Designing a minibinder against a bacterial peptidase S24

The target was a bacterial peptidase S24, with the sequence: MSISVLPRRRPLITDGSIASIHGLEIGAERSLPIFSMGVSAGFPSPAEDHLEGRLDLNEHLIPRPTSTFFVRAAGDSMIQAGIFDGDLLVVDRSIEQRKGRIVIASLHGEFTLKRLWQDGGQIELRPENENYESIKVTVDDAFAVWGVVTYVIHKL

The starting binder had the sequence: GNNSIKPAAYPLKDLEELEKFVKKIEKRFKGKAEMDMLPMPDGDFIYLIVNVNSEEVHDEIIELYEEFIEEEDQ

Folding the sequences together gives this model.
């Protein structure tokens, strides 16, 4: 007979790659028209080619709201993946965590933003910047993937 | 700006414990912490996410959590 005992409880903090973490709050519904890229905006085109239905940005970016949260990126460890300091990341906890995905993960008591790599049984957390080192995940590590980054929103 | 944002995730065992801890944060740090919650993939805990603009507040909330958990686990 086992006694149910909670694991040791310690806060998780950032390794400096994450500026903030936010849950989803769904507000008033909004729809926006979808248009083709502006490169064709100067010419008439068949409606079926360029004009689509209205864009609901929440629906478009957040197909699974109950599994979605947001992260502000910090620092420059992911710049080769096009993620810059201050970018807003859409993160989905329901997406399968496969090699090559950019993830929010916890390791050694810290949240981190990295690219996930798997080869055989080996897992690595890889930055997208040559000035940073990859981290190999061992069987004894307290490691968890919190979600897969699906979108980067970069304000110009 | 200049203000550091320092996210932390605090494991709580259930919604009752979460509400107690949130109330302690609000009482002591009103307006200085932005909070949300996420379940962890392993399912043992609910995590309260706390974002703050100050290293001092960040450290003080960690200390508050440690005191809170010590009381709750006894």
């Amino acid at each position: 007979m086992s006694i149910s005992v909670l694991p040791r409880r310690r806060p998780l903090i950032t390794d400096g790659s994450i500026a903030s973490i936010h849950g989803l709050e769904i507000g008033a519904e909004r729809s926006l028209p979808i248009f083709s890229m502006g490169v064709s905006a100067g010419f008439p085109s068949p409606a079926e080619d360029h004009l689509e239905g209205r864009l609901d940005l929440n629906e478009h970016l957040i197909p699974r709201p109950t599994s979605t949260f947001f992260v502000r990126a910090a620092g420059d460890s992911m710049i080769q993946a096009g993620i810059f300091d201050g970018d807003l990341l859409v993160v989905d906890r329901s997406i399968e965590q496969r090699k090559g995905r950019i993830v929010i993960a916890s390791l050694h008591g810290e949240f981190t933003l990295k690219r996930l790599w798997q080869d055989g049984g080996q897992i690595e957390l890889r930055p997208e910047n040559e000035n940073y080192e990859s981290i190999k995940v061992t069987v004894d590590d307290a490691f968890a993937v919190w979600g897969v980054v699906t979108y980067v929103i970069h304000k110009l | 700006g200049n203000n550091s944002i320092k996210p932390a995730a605090y494991p709580l065992k259930d919604l009752e414990e979460l509400e107690k801890f949130v109330k302690k944060i609000e009482k002591r740090f009103k307006g200085k912490a932005e909070m949300d919650m996420l379940p962890m993939p392993d399912g043992d805990f609910i995590y309260l996410i706390v974002n703050v603009n100050s290293e001092e507040v960040h450290d003080e909330i960690i200390e508050l959590y440690e005191e809170f958990i010590e009381e709750e686990d006894q």

All structures and effects on binding described here were computed, and none was measured in an experiment.

The first design carried A9R. Ala9, in the binder's first strand, formed a backbone hydrogen bond with target Leu12. Predicted binding of this variant was much weaker than that of the parent sequence, the best design up to that point. No reliable complex emerged, perhaps because a long, charged side chain could not be accommodated beside the paired backbones.

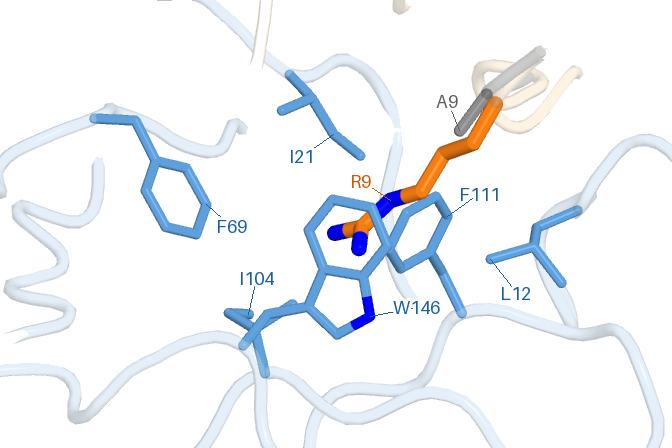
A9R placed on the parent's pose near target Leu12, Ile21 and Phe111, with the old side chain gray, the new one orange and target residues blue. Here and below, any dashes link polar atoms that lie close in one sampled model; the text follows the consensus of the predictions, so the two can differ.

N51V changed a residue of the third strand that lay against target Ser20 and hydrogen-bonded to the backbone of Ile21. With valine swapped in, the binder was expected to bind more weakly. Its position on the target was uncertain, but a valine side chain cannot form hydrogen bonds, which probably explained the loss.

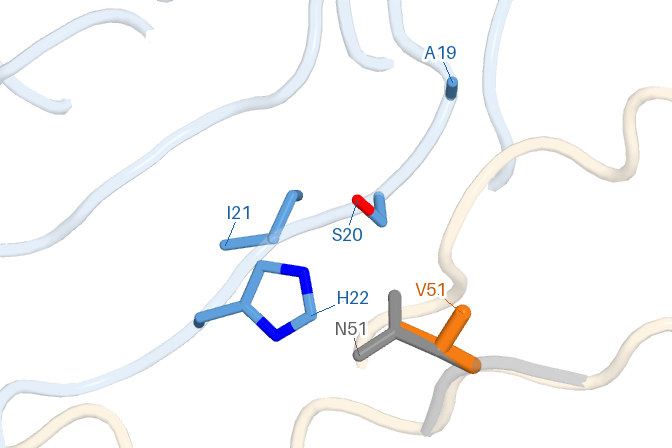
N51V placed on the parent's pose near target Ser20 and Ile21.

D36S shortened a side chain in the second strand, where Asp36 hydrogen-bonded to the backbone of target Gly23. Against the parent sequence, it won by a wide margin in predicted binding. Ser36 kept the bond and fitted closely against Gly23, while binder Met37 gained a backbone hydrogen bond with target Leu24 and side-chain contacts with Leu24 and Ile26. The smaller, uncharged residue apparently let the strand settle nearer the target. D36S became the parent sequence.

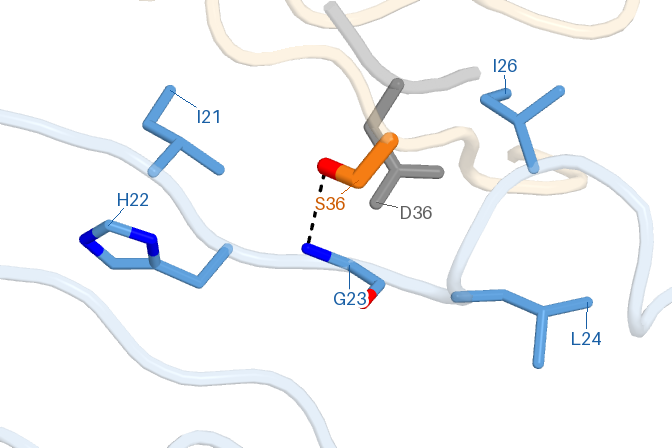
D36S with target Gly23, Leu24 and Ile26.

P7V replaced a first-strand proline that rested on target Thr14, Ile18, Ala19, Ser20 and Ile21. Computed binding was on par with that of the parent sequence. Val7 gave up Ile18 and Ala19 but reached Phe111, an exchange that seemed to balance out. Proline was retained.

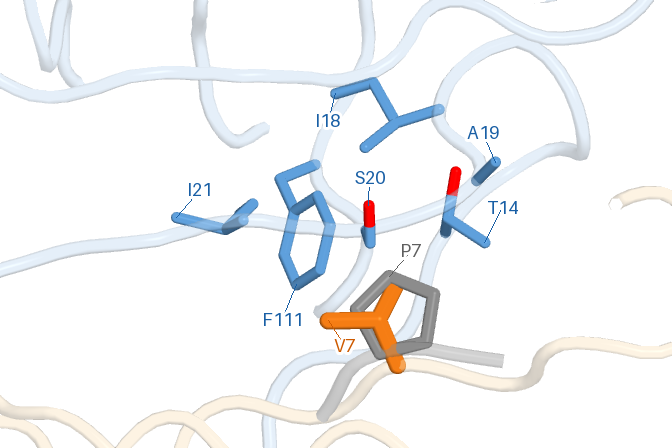
P7V with target Thr14, Ser20, Ile21 and Phe111.

E17W altered the first helix, where Glu17 formed a salt bridge with target Arg9. The mutation left a far weaker binder in the prediction, and no convincing binding mode was found. Losing the charge pair was a likely cause, although the bulk of tryptophan may have contributed.

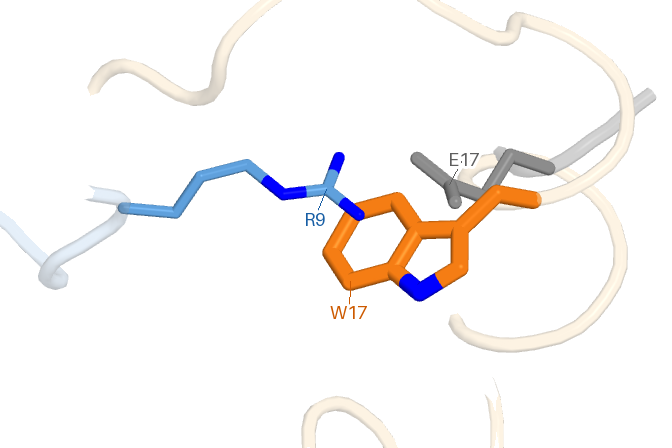
E17W placed on the parent's pose beside target Arg9.

P7A returned to the proline lying on target Thr14 and Ile18 through Ile21. This design was predicted to outperform the parent sequence. Ala7 only grazed the target, and binder Pro11 and Pro39 lost contact with target Arg9 and Arg93, respectively, so the contacts did not explain the gain. Since valine had made no difference, small size may have mattered more than simply removing proline. The parent sequence now carried D36S+P7A.

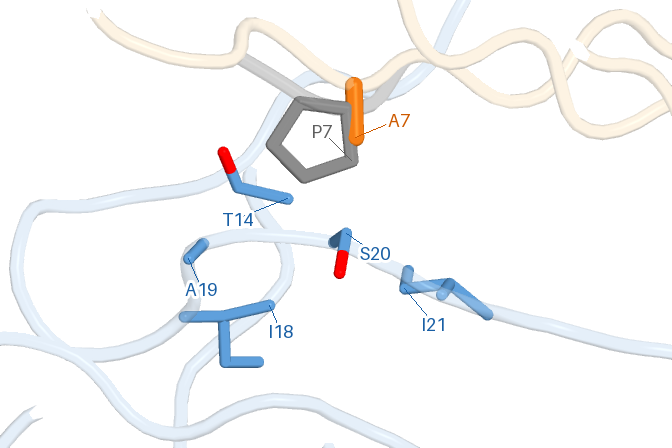
P7A with target Thr14, Ala19, Ser20 and Ile21.

P39Y changed a second-strand proline whose backbone hydrogen-bonded to target Arg93. Modelled binding was much weaker than that of the parent sequence. The binder docked differently, with Tyr39 hydrogen-bonded to the backbones of target Gly82 and Val152 and resting against the latter. The large ring may have been incompatible with the original arrangement.

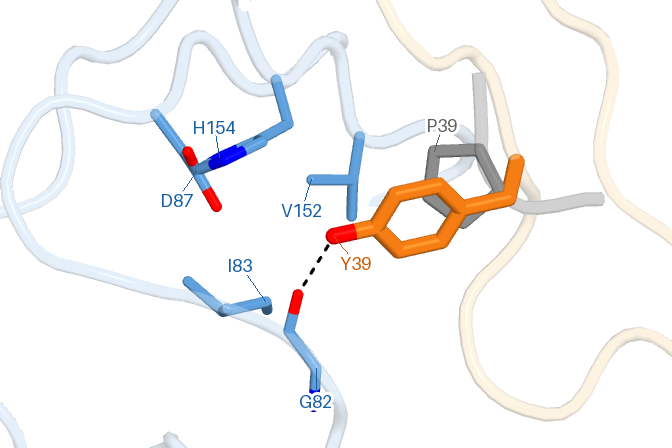
P39Y near target Gly82 and Val152, with the parent binder placed on the new pose.

A9K revisited Ala9, which now touched target Phe111 as well as pairing with the backbone of Leu12. With lysine there, the binder was expected to be far weaker, and it could not be placed reliably. As with arginine, a long, charged side chain probably suited this hydrophobic neighborhood poorly.

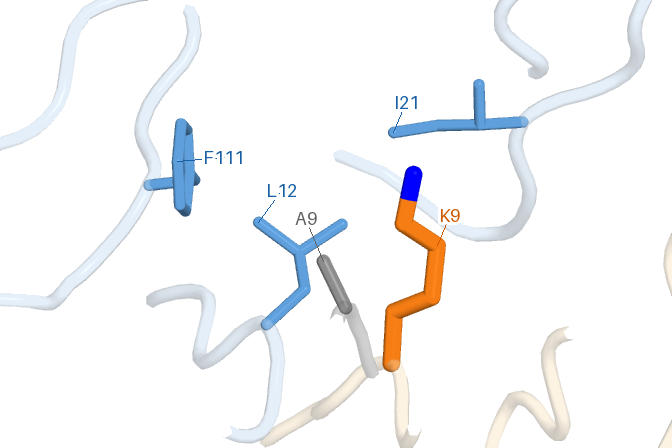
A9K with target Leu12, Ile21 and Phe111.

A8I enlarged the adjacent alanine, which only brushed target Leu12 and Ile13. It lost heavily to the parent sequence in predicted binding and gave no dependable complex. Extra bulk may have disturbed the way the first strand lay along the target.

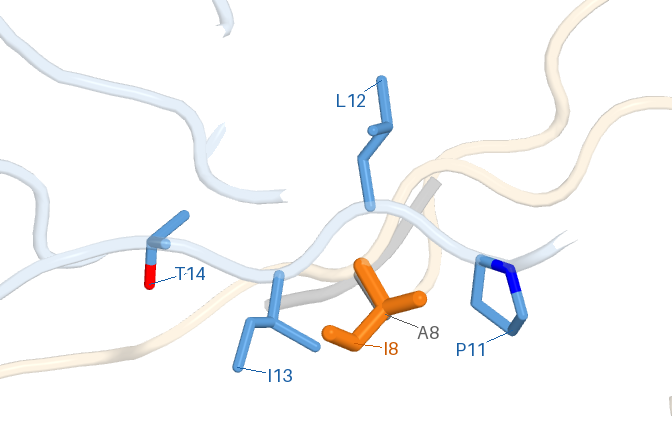
A8I placed on the parent's pose near target Leu12 and Ile13.

L15R introduced a charge into the first helix, where Leu15 made marginal contact with target Glu29. Computed binding matched that of the parent sequence. Arg15 skimmed target Ile26, Gly27 and Ala28 without forming a salt bridge to Glu29. Elsewhere, binder Pro39 regained contact with target Arg93 while binder Tyr65 lost target Arg9. The position seemed peripheral, and leucine was kept.

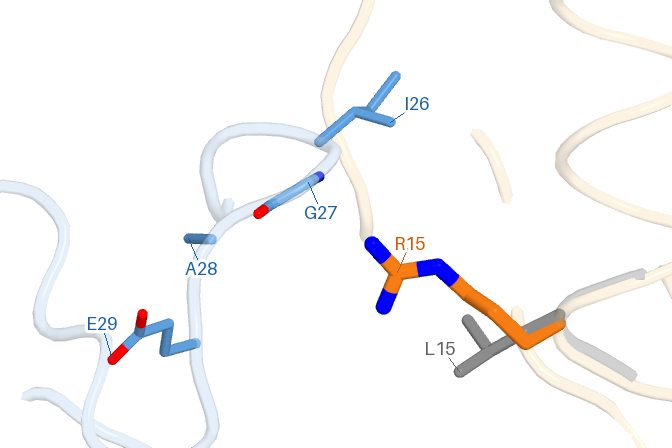
L15R with target Ile26, Gly27, Ala28 and Glu29.

S36L replaced the serine that sat against target Gly23 and hydrogen-bonded to its backbone. The swap produced a much weaker predicted binder. Leu36 leaned on target His22 instead, and binder Met37 lost its backbone bond with target Leu24. New contacts from binder Ala9 and Tyr47 to target Leu12 did not compensate. Taken with aspartate, this suggested that position 36 needed both small size and the ability to hydrogen-bond.

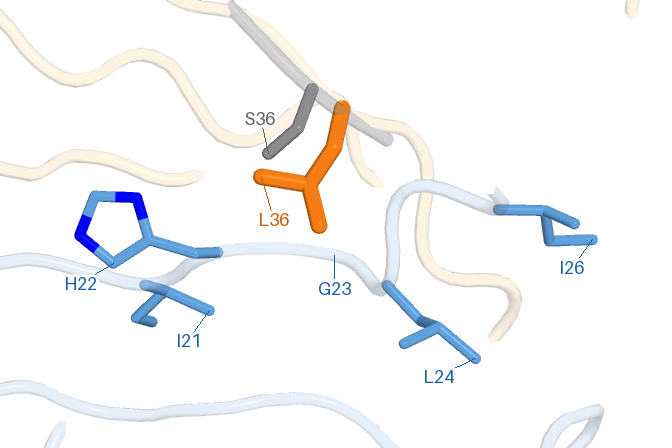
S36L with target His22, Gly23 and Leu24.

A9G removed the methyl group that touched target Phe111, at the residue paired with the backbone of Leu12. Against the parent sequence, it won on predicted binding. Gly9 kept the backbone bond, and binder Leu38, Pro39 and Pro41 gained contacts with target Gly23, Arg93 and Trp146, respectively. Binder Met40 and Ile62 drew away from target Arg93 and Pro11. Together with the arginine and lysine results, this pointed to a tight site where even a methyl group hindered seating. The parent sequence became D36S+P7A+A9G.

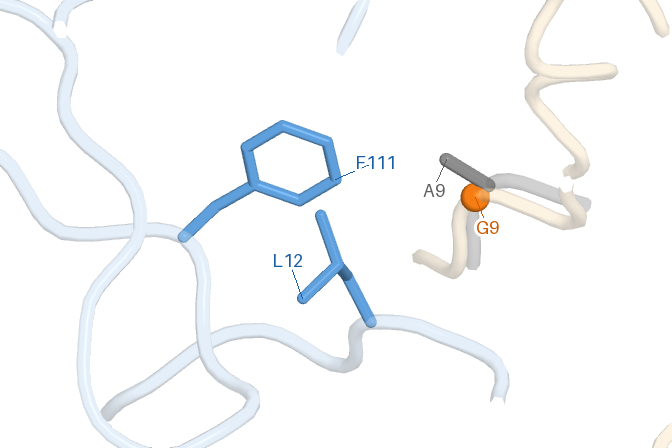
A9G with target Leu12 and Phe111.

P41W changed the loop proline that had just come to rest on target Trp146. Predicted binding was far weaker than that of the parent sequence, with no trustworthy placement of the binder. Tryptophan may have been too large, or the loop may have depended on the rigidity of proline.

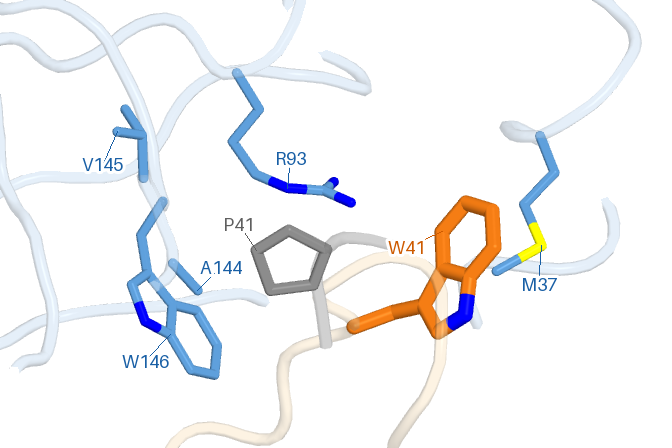
P41W placed on the parent's pose near target Arg93 and Trp146.

K6R exchanged one basic residue for another in the first strand, where Lys6 grazed target Ala19. The binder was expected to bind much as the parent sequence did. Arg6 lightly touched target Ile13 and Ala19, and binder Ala7 gained a backbone hydrogen bond with target Thr14. Neither basic side chain seemed to contribute much, and lysine stayed.

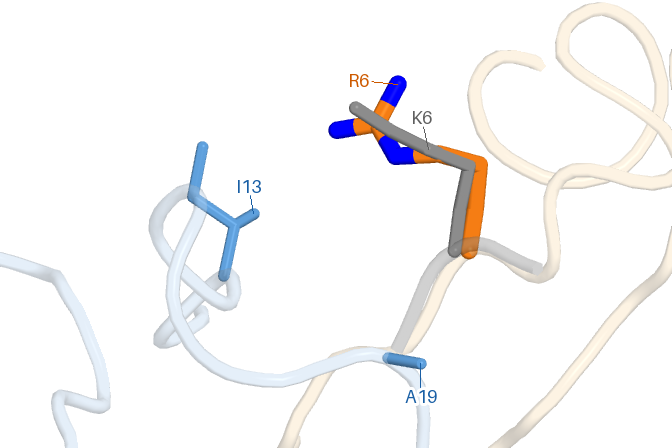
K6R with target Ile13 and Ala19.

M37I altered the second-strand residue that paired with the backbone of target Leu24 and lay against Leu24, Ile26 and Leu32. It tied with the parent sequence in computed binding. Ile37 lost Ile26 and Leu32 but preserved both interactions with Leu24, suggesting that these mattered more. Binder Gly1 also gained a hydrogen bond to target Asp85. The mutation was not carried forward.

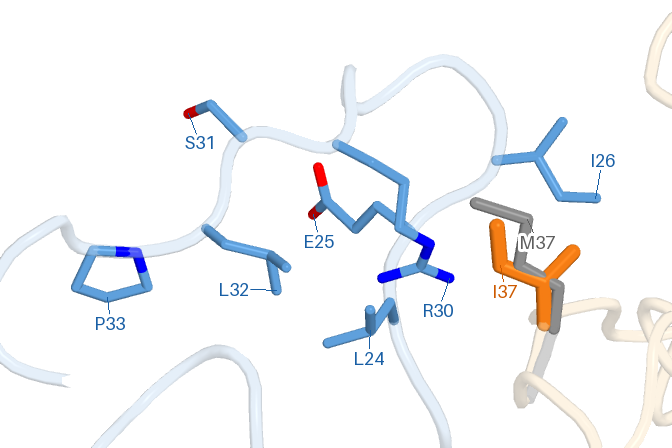
M37I with target Leu24, Ile26 and Leu32.

I5P changed a loop residue near the binder's amino terminus that made glancing contact with target Ala19 and Ser20. Modelled binding was level with that of the parent sequence. Pro5 brushed only Ala19, while binder Ala7 gained hydrogen bonds and close contact with target Thr14. As with K6R, added bonding to Thr14 brought no evident benefit, and isoleucine remained.

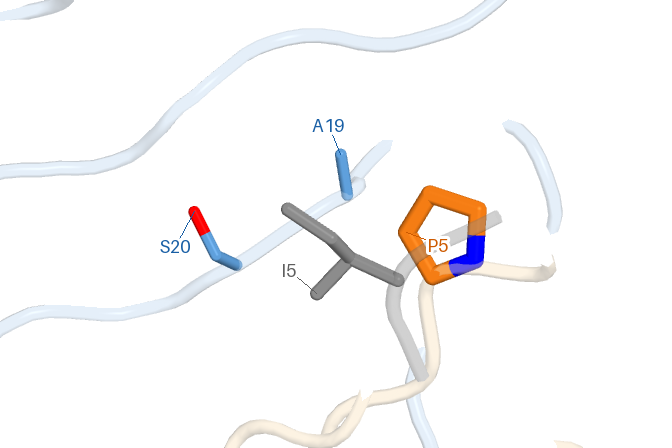
I5P with target Ala19 and Ser20.

E19D shortened an acidic residue of the first helix that had no persistent contact with the target. With aspartate in place, predicted binding was essentially unchanged. Asp19 also stayed clear of the target, as might be expected outside the interface, although binder Glu34 lost a hydrogen bond to target His22. Glutamate was kept.

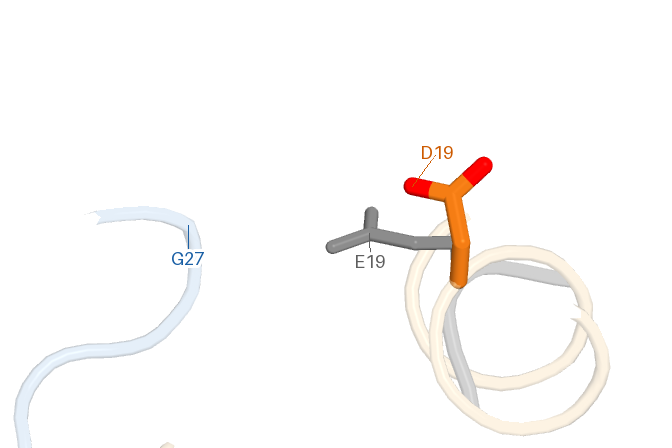
E19D with target Gly27.

Y65L removed an aromatic ring from the second helix, where Tyr65 lay against target Arg9 and Pro11. It fell far behind the parent sequence in predicted binding and yielded no well-defined complex. Flat aromatic rings pair well with arginine and proline, and leucine probably could not supply the same surface.

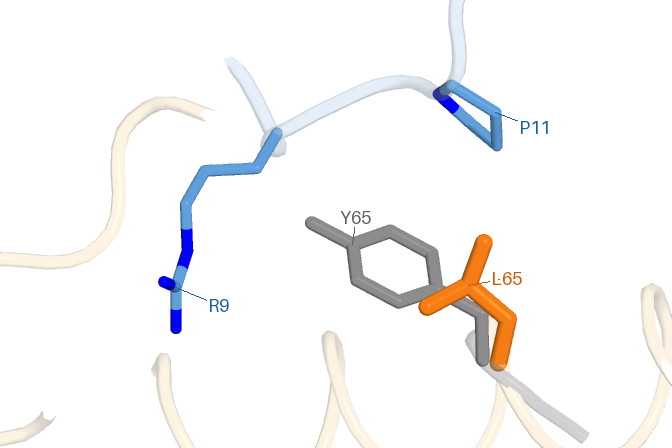
Y65L placed on the parent's pose near target Arg9 and Pro11.

A8L tested another side chain in place of Ala8, which lightly touched target Leu12 and Ile13. Computed binding was weaker than that of the parent sequence. Leu8 settled against Ile13, binder Ala7 gained hydrogen bonds to target Thr14, and the Pro11 residues of the two proteins met, so the contacts did not account for the decline. Both leucine and isoleucine had done worse than alanine, suggesting that bulk was unwelcome here.

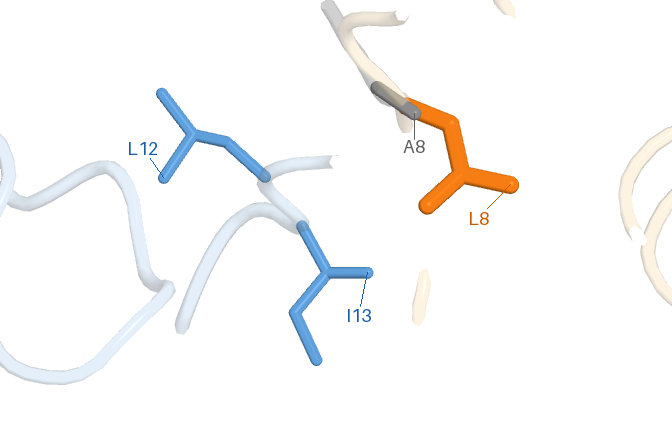
A8L with target Leu12 and Ile13.

The best design was therefore D36S+P7A+A9G, with a confidently modelled interface and much stronger predicted binding than the starting binder. Its sequence was: GNNSIKAAGYPLKDLEELEKFVKKIEKRFKGKAEMSMLPMPDGDFIYLIVNVNSEEVHDEIIELYEEFIEEEDQ

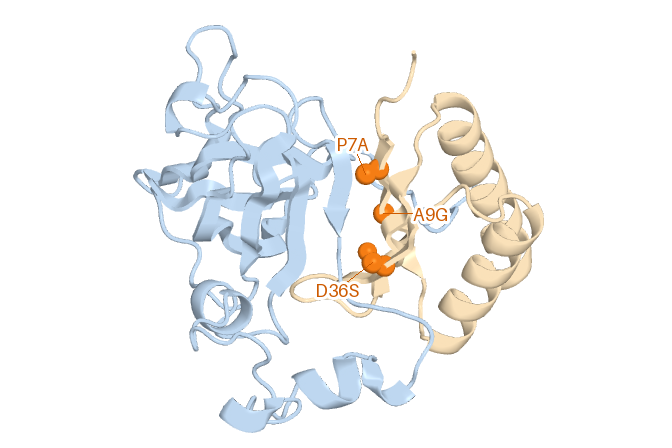
The final complex, with the target pale blue, the binder pale orange and the side chains that differ from the start shown as orange spheres.

Overall, the predictions favored a binder that brought its backbone close to two stretches of the target. Along target Leu12 to Thr14, they preferred small binder residues: alanine at positions 7 and 8 and glycine at 9. Along target Gly23 and Leu24, they preferred a small hydrogen-bonding serine at 36, followed by hydrophobic methionine or isoleucine at 37 with its backbone paired to Leu24.

They also favored keeping binder Asn51 for its hydrogen bond to target Ile21, and an acidic Glu17 and aromatic Tyr65 around target Arg9. Binder Asp73 formed another salt bridge to Arg9, and Leu38, Tyr47 and Ile49 covered a hydrophobic patch of target Leu12, Ile21, Phe69, Phe111 and Trp146, although these binder positions were not varied. Positions 5, 6, 15 and 19 tolerated the mutations tried. The changes to avoid, according to the predictions, were bulky residues at 8 and 36, long charged residues at 9, large aromatics in place of Pro39 and Pro41, and loss of the side chains that engaged target Arg9 and the backbone of Ile21.